Mutational analysis of a minibinder against integration host factor subunit beta

The target was bacterial integration host factor subunit beta, with the sequence: MTKSELISRLAARFPQLVTKDAELSVKMILDAMAKSLTEGQRIEIRGFGSFDLNYRPPRIGRNPKSGEKVHVPEKYVPHFKAGKEMRERVDYQKD

The starting design was a 74-residue minibinder with three helices: HHPSVEELIDAYADSPPEILRAARDKFVDNADKVVERLAKENPGRAKMLREVAEALKEEIRAIFEGYIERAENQ

Predicted starting complex, target first:
């Protein structure tokens, strides 16, 4: 899902979002949410474990067959950390 | 630099259903906290901010519920 998809869904549901005032309000909320969620990315599930989002910055890679440069965009990868009880059952997973 | 809300949601797209439900609830709760702070800081915008936030929370729930359906039907 891209950034424009969420805004498009809102516009279809709330036609008044075409006003500059509504658009500004959407942007204010989304920006504040992004900042807040980045600070508290860990998701705890009691008795199970937690999930973090690991940031991977953008980089220049190479196509191994052609040797051409490839832009690899930034991404966030979920990382599961099992709780103590879950680790004893799934000893195979990494921390 | 911070990722967009959409990018953060998409990071969970292939997660198990229990993770998706926890993430959904976290995003909705975050929207509630953010909206009330912004409304206090911008009282002239408070009505619009709250109306937009309700629509946004509904769309966030819908996105996560689509991910949950897919995960449960695989």
């Amino acid at each position: 899902m891209t950034k424009s998809e969420l805004i498009s869904r809102l516009a279809a549901r709330f036609p008044q979002l075409v006003t500059k005032d509504a658009e500004l309000s959407v942007k204010m909320i989304l920006d504040a949410m992004a900042k807040s969620l980045t600070e508290g990315q860990r998701i705890e599930i009691r008795g199970f474990g937690s999930f973090d989002l690991n940031y991977r910055p953008p980089r220049i890679g190479r196509n191994p067959k052609s040797g051409e440069k490839v832009h690899v965009p930034e991404k966030y990868v979920p990382h599961f950390k099992a709780g103590k009880e879950m680790r004893e059952r799934v000893d195979y997973q990494k921390d | 630099h911070h990722p967009s809300v959409e990018e953060l949601i998409d990071a969970y797209a292939d997660s198990p259903p229990e993770i998706l439900r926890a993430a959904r609830d976290k995003f909705v709760d975050n929207a509630d906290k953010v909206v009330e702070r912004l409304a206090k800081e911008n009282p002239g915008r408070a009505k619009m901010l709250r109306e937009v936030a309700e629509a946004l929370k509904e769309e966030i729930r819908a996105i996560f519920e689509g991910y949950i359906e897919r995960a449960e039907n695989q």

The site spanned the target's N-terminal helices and the adjoining strands. Binder helix 1 ran past target Met1, Leu6, Met33 and Leu53, helix 2 crossed from target Ile45 and Phe51 to Leu37 and Ile29, and helix 3 lay along target Asp21, Val26, Phe14 and Arg13. No experimental measurements were used; all structures and binding effects were computational predictions. Each step mutated the parent sequence, meaning the best binder so far, and was compared with it.

Step 1 combined Leu8→Arg, Lys26→Phe and Arg70→Lys. Leu8 had packed against target Leu37, and Arg70 had no steady contact. Lys26 had touched target Leu37, Gln41 and Ile43 and hydrogen-bonded to the backbone of Gly40 and Arg42. Predicted stability was essentially unchanged, and the parent was retained. Phe26 kept the packing but could not form the hydrogen bonds, Arg8 additionally reached target Leu53, and Lys70 stayed off the interface. Opposing effects may have cancelled.

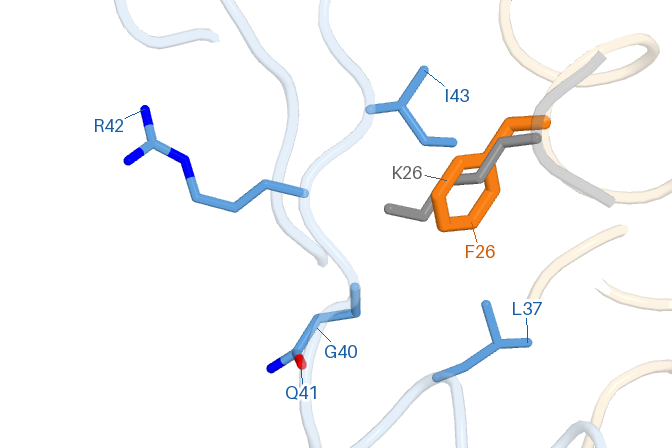
Lys26→Phe beside target Leu37, Gln41 and Ile43, with the old side chain gray, the new one orange and target residues blue. The close-ups each come from a single predicted structure, whose polar contacts are dashed; the text follows the consensus of the predictions, so the two can differ.

Step 2 introduced Glu51→Leu in helix 3, where the glutamate had no steady target contact. Neither a gain nor a loss was predicted, and the mutation was not kept. Leu51 packed against target Phe14 and Leu17, a reasonable chemical match, but binder Glu6 and Asp10 lost packing at the target's N-terminus, possibly offsetting it.

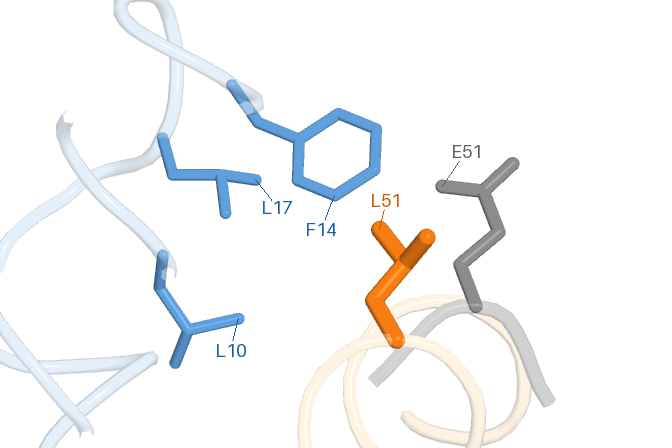
Glu51→Leu with target Leu10, Phe14 and Leu17.

In step 3, Pro16→Ser altered a loop residue that made no lasting contact with the target. The complex was predicted to be about as stable as before, so the parent stood. Ser16 also lacked a partner, which probably explains the indifference.

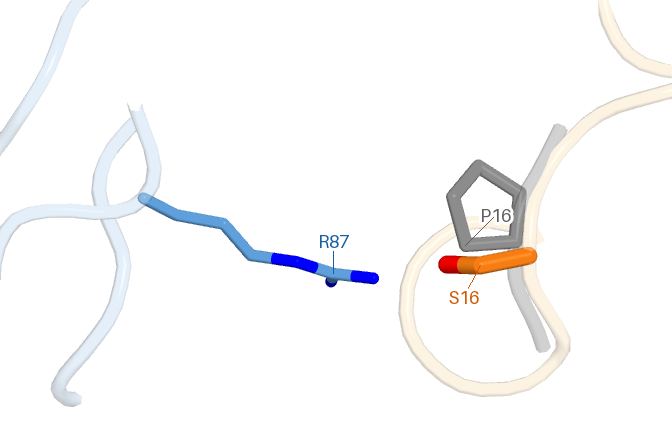
Pro16→Ser with target Arg87.

Step 4 tested Glu58→Ala, at a helix 3 residue that packed against target Arg13 and formed a salt bridge with it. The predicted effect was neutral, and the mutation was set aside. Ala58 still touched the arginine but carried no charge. The salt bridge thus appeared dispensable, perhaps because binder Glu59 also paired with target Arg13 in the parent.

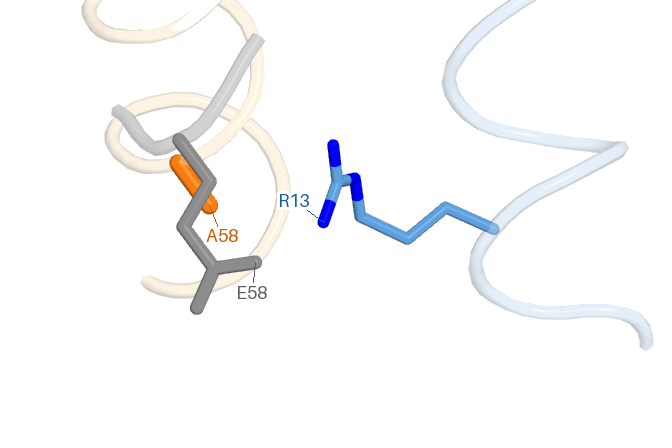
Glu58→Ala with target Arg13.

Step 5 paired Glu6→Pro with Asn42→His. Glu6, in helix 1, had contacted target Met1, Thr2, Lys3 and Leu6, including a hydrogen bond to the Leu6 backbone, while the loop residue Asn42 only grazed target Met28. The pair was predicted to stabilize the complex, and both mutations entered the parent sequence. Pro6 packed against target Lys3 and Leu6, and His42 against target Met28. Binder Pro3, Ser4 and Leu8 gained contacts with target Thr38, Lys3 and Ala34, respectively, although Asp10 and Lys26 lost some of theirs. Proline suits the first turn of a helix and may have settled this end of the binder, while the histidine ring offered methionine a broader surface. Their contributions could not be separated.

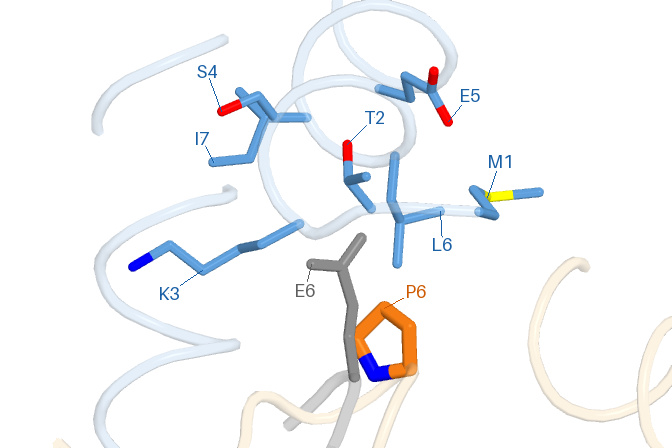
Glu6→Pro with the target's N-terminal residues, including Met1, Lys3 and Leu6.

Step 6 made Asp14→Asn in a loop, at a position without steady target contact. Predicted stability held level, and the parent was retained. Asn14 likewise found no partner, suggesting that the charge there mattered little.

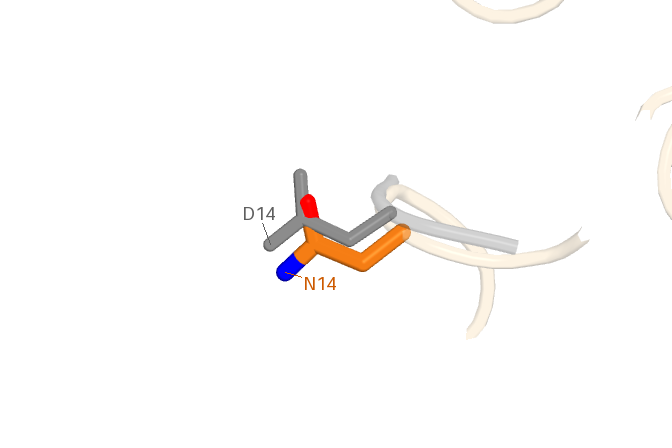
Asp14→Asn, with no target residue near enough to be drawn.

Step 7 comprised Ser4→Arg, Ala23→Val and Asn30→Ser. Ser4 had packed against target Lys3, Ala23 had brushed target Ile43, and Asn30 had hydrogen-bonded to target Ser36 while resting on Leu37. The result was a predicted loss, and all three were discarded. Arg4 and Val23 made only glancing contacts, with target Ala34 and Ile45, respectively. Ser30 stayed on target Leu37 but lost the hydrogen bond, probably being too short to reach. That missing bond, or an arginine placed near the positive target Lys3, could have contributed.

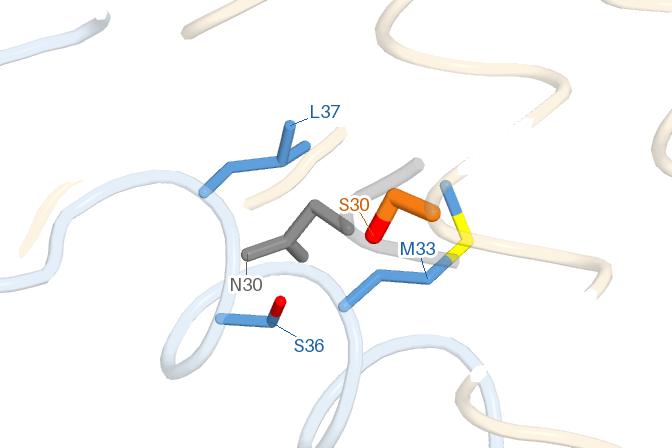
Asn30→Ser with target Met33, Ser36 and Leu37.

Step 8 joined Val5→Thr to Ala53→His. Val5 had sat against target Leu30, Met33 and Ala34, whereas Ala53 scarcely touched target Ile29. These mutations were predicted to destabilize the complex and were dropped. Thr5 hydrogen-bonded to the backbone of target Leu30 and Ala34 but no longer packed on Ala34, and His53 remained marginal. A hydroxyl may have been a poor trade for a methyl group in this nonpolar patch, though the bulk of the histidine could also have been responsible.

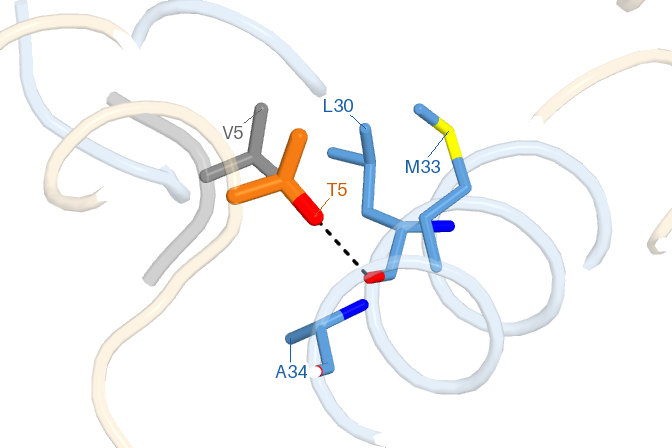
Val5→Thr with target Leu30, Met33 and Ala34.

In step 9, the mutations were Val5→Ile, Lys26→Tyr and Val52→Thr. Val5 again started on target Leu30, Met33 and Ala34. Lys26 had hydrogen-bonded to target Gln41 and the Arg42 backbone and packed against Ile43, and Val52 had touched target Phe14, Ser25 and Val26. A predicted loss followed, leaving the parent in place. Ile5 kept the same partners, and Tyr26 packed against target Leu37 and Ile43 without hydrogen bonds. Thr52 lost target Phe14 and picked up Ile29. Its polarity in a largely hydrophobic groove was one plausible cause, but no mutation was isolated.

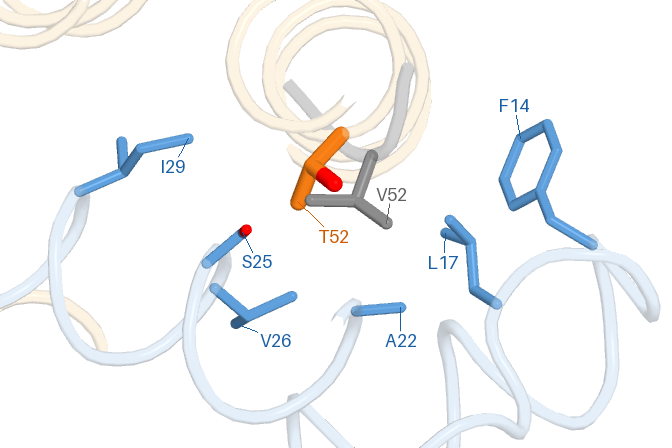
Val52→Thr among target Phe14, Ser25, Val26 and Ile29.

Step 10 tested Val52→Leu alone, again replacing the valine that lay on target Phe14, Ser25 and Val26. The mutation was predicted to stabilize the complex and was carried forward. Leu52 kept target Phe14 and Val26, gave up Ser25, and reached Leu17 and Ala22. The longer nonpolar side chain probably filled the groove more completely, and leucine also favors a helix more than valine does.

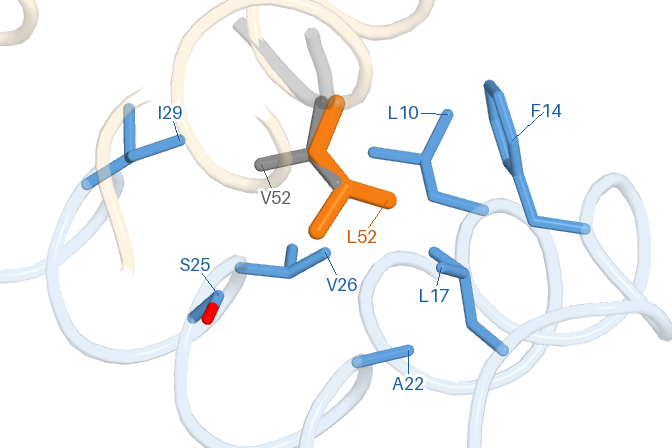
Val52→Leu among target Phe14, Leu17, Ala22 and Val26.

Step 11 combined Pro3→Ser, Phe27→Met and Val35→Phe. Pro3 had packed against target Tyr76 and Phe27 against target Leu37, while Val35 lightly touched target Ile29. Together they gave a predicted loss and were not adopted. Ser3 and Met27 kept the same partners, and Phe35 made no steady contact. The contacts did not clearly explain the result, although replacing two rings with more flexible residues may have loosened the packing.

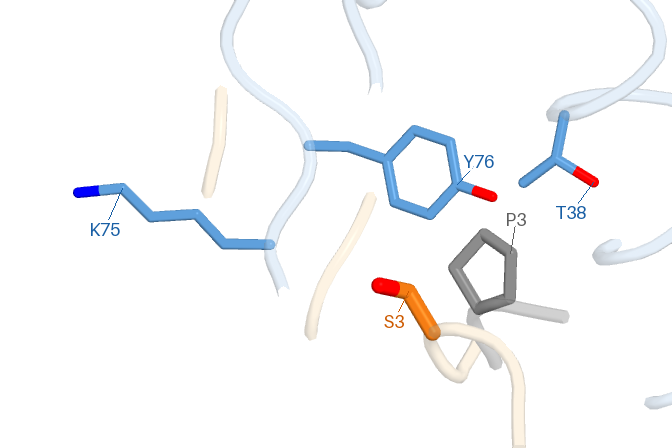
Pro3→Ser with target Thr38, Lys75 and Tyr76.

Step 12 introduced Phe27→Ile, Arg45→Gln and Ala53→Ile. Phe27 had rested on target Leu37, Arg45 had hydrogen-bonded to target Ser25 and the Asp21 backbone, and Ala53 had grazed target Ile29. The set was predicted to destabilize the complex strongly and was rejected. Ile27 still met target Leu37, and Ile53 only brushed target Ile29 and Met33. Gln45 lost all steady contact, and nearby binder Met48 and Leu49 lost packing on target Asp21 and Ser25, respectively. The shorter, uncharged glutamine probably failed to anchor the start of helix 3 beside the acidic aspartate, although the other mutations may have shared the blame.

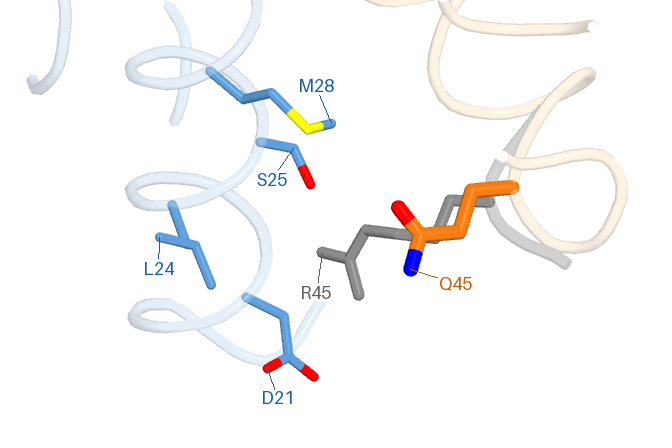
Arg45→Gln with target Asp21, Leu24, Ser25 and Met28.

In step 13, Ile19→Val shortened a helix 2 residue that packed against target Ile45 and Phe51. No appreciable change was predicted, and the parent was kept. Val19 retained both partners, so the extra carbon of isoleucine apparently added little.

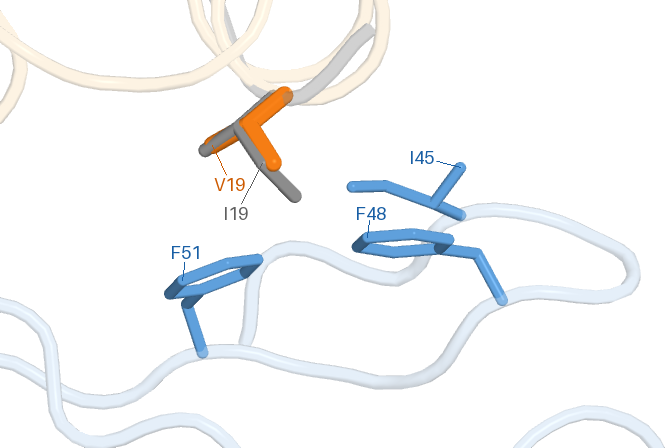
Ile19→Val with target Ile45, Phe48 and Phe51.

Step 14 brought together Pro16→Ser, Asp25→Glu and Glu51→Leu. Neither Pro16 nor Asp25 had a steady contact, and Glu51 just reached target Phe14. The outcome was a predicted gain, and all three joined the parent sequence. Leu51 packed against target Phe14 and binder Val35 settled onto target Ile29, while Ser16 and Glu25 stayed off the interface. Pro16→Ser and Glu51→Leu had each been neutral in the starting design. Leu51 may have become useful beside the newly acquired Leu52, or Glu25, a better helix former than aspartate, may have steadied helix 2.

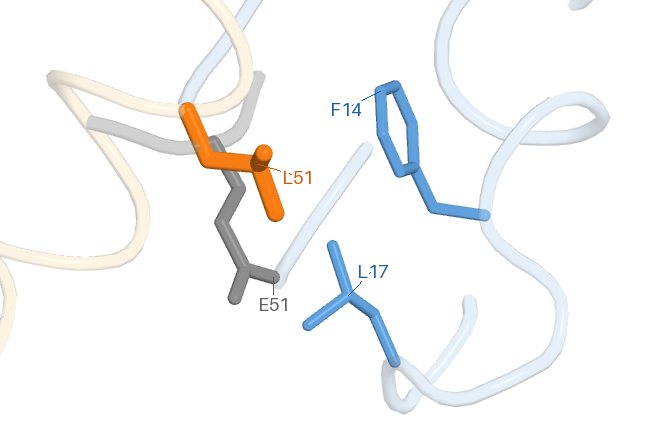
Glu51→Leu with target Phe14 and Leu17.

Step 15 made Lys26→Arg, at a residue that by then packed only against target Ile43. The exchange left predicted stability about the same and was not retained. Arg26 additionally touched target Phe51, while binder Ala11 lost contact with target Tyr76. The two long, positive side chains appeared interchangeable there.

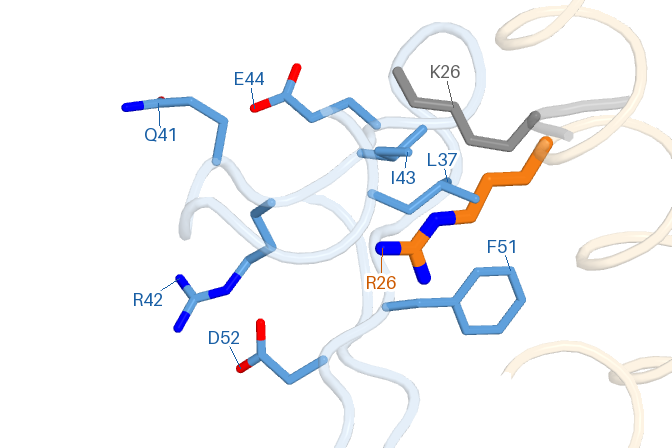
Lys26→Arg with target Leu37, Ile43, Glu44 and Phe51.

Step 16 combined Ala22→Phe, Ala55→Tyr and Leu56→Met. Ala22 had packed against target Ile45, Ala55 against target Phe14, and Leu56 against target Leu6, Leu10, Ile29 and Leu30. The predicted loss was large, and the parent was retained. The binder could not be placed reliably on the target, so new contacts could not be assigned. Aromatic rings may not have fitted where alanines had sat close to the target, and methionine may have filled the leucine's pocket less well.

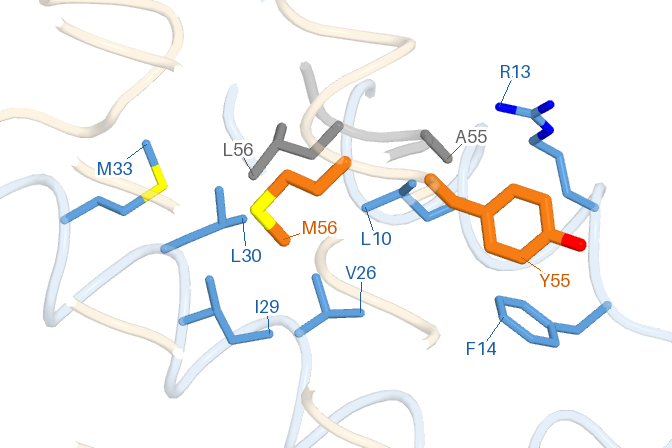
Leu56→Met and Ala55→Tyr with target Leu10, Phe14, Ile29 and Leu30.

The best design came from step 14 and carried Glu6→Pro, Pro16→Ser, Asp25→Glu, Asn42→His, Glu51→Leu and Val52→Leu. It showed a large predicted gain over the start, with a confidently modelled interface. Its sequence was: HHPSVPELIDAYADSSPEILRAAREKFVDNADKVVERLAKEHPGRAKMLRLLAEALKEEIRAIFEGYIERAENQ

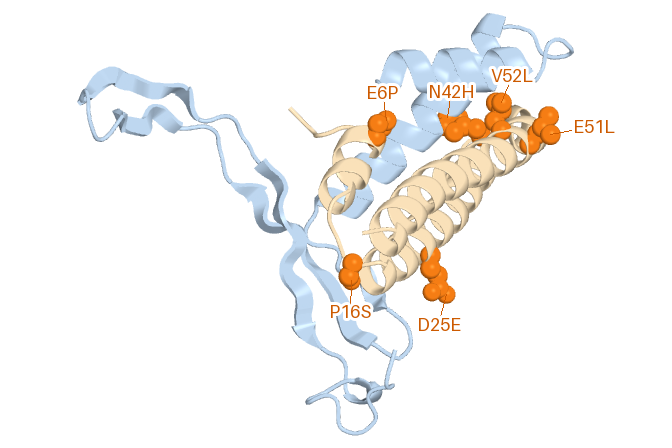
The final complex, with the target pale blue, the binder pale orange and side chains differing from the start shown as orange spheres.

Overall, the predictions favored a mainly hydrophobic interface with a few polar anchors. The clearest preference was for leucine at binder position 52, in the groove formed by target Phe14, Leu17, Ala22 and Val26. The rest of the modelled nonpolar interface included binder Leu51 on target Phe14, Leu56 on target Leu6, Leu10, Ile29 and Leu30, Val5 on target Leu30, Met33 and Ala34, and Phe27 on target Leu37. Binder Pro6 and His42 were favored as a pair. The likely polar anchors were the long, positive binder Arg45 at target Asp21 and Ser25, and binder Asn30 at target Ser36. Binder positions 14, 16, 19, 26 and 58 tolerated the single substitutions tested.

The predictions disfavored designs with threonine at binder position 5 or 52, shorter side chains at 30 or 45, replacements for Phe27, or bulky residues in place of Ala22, Ala53 and Ala55. Each of these warnings came from combined mutations and therefore remained an inference.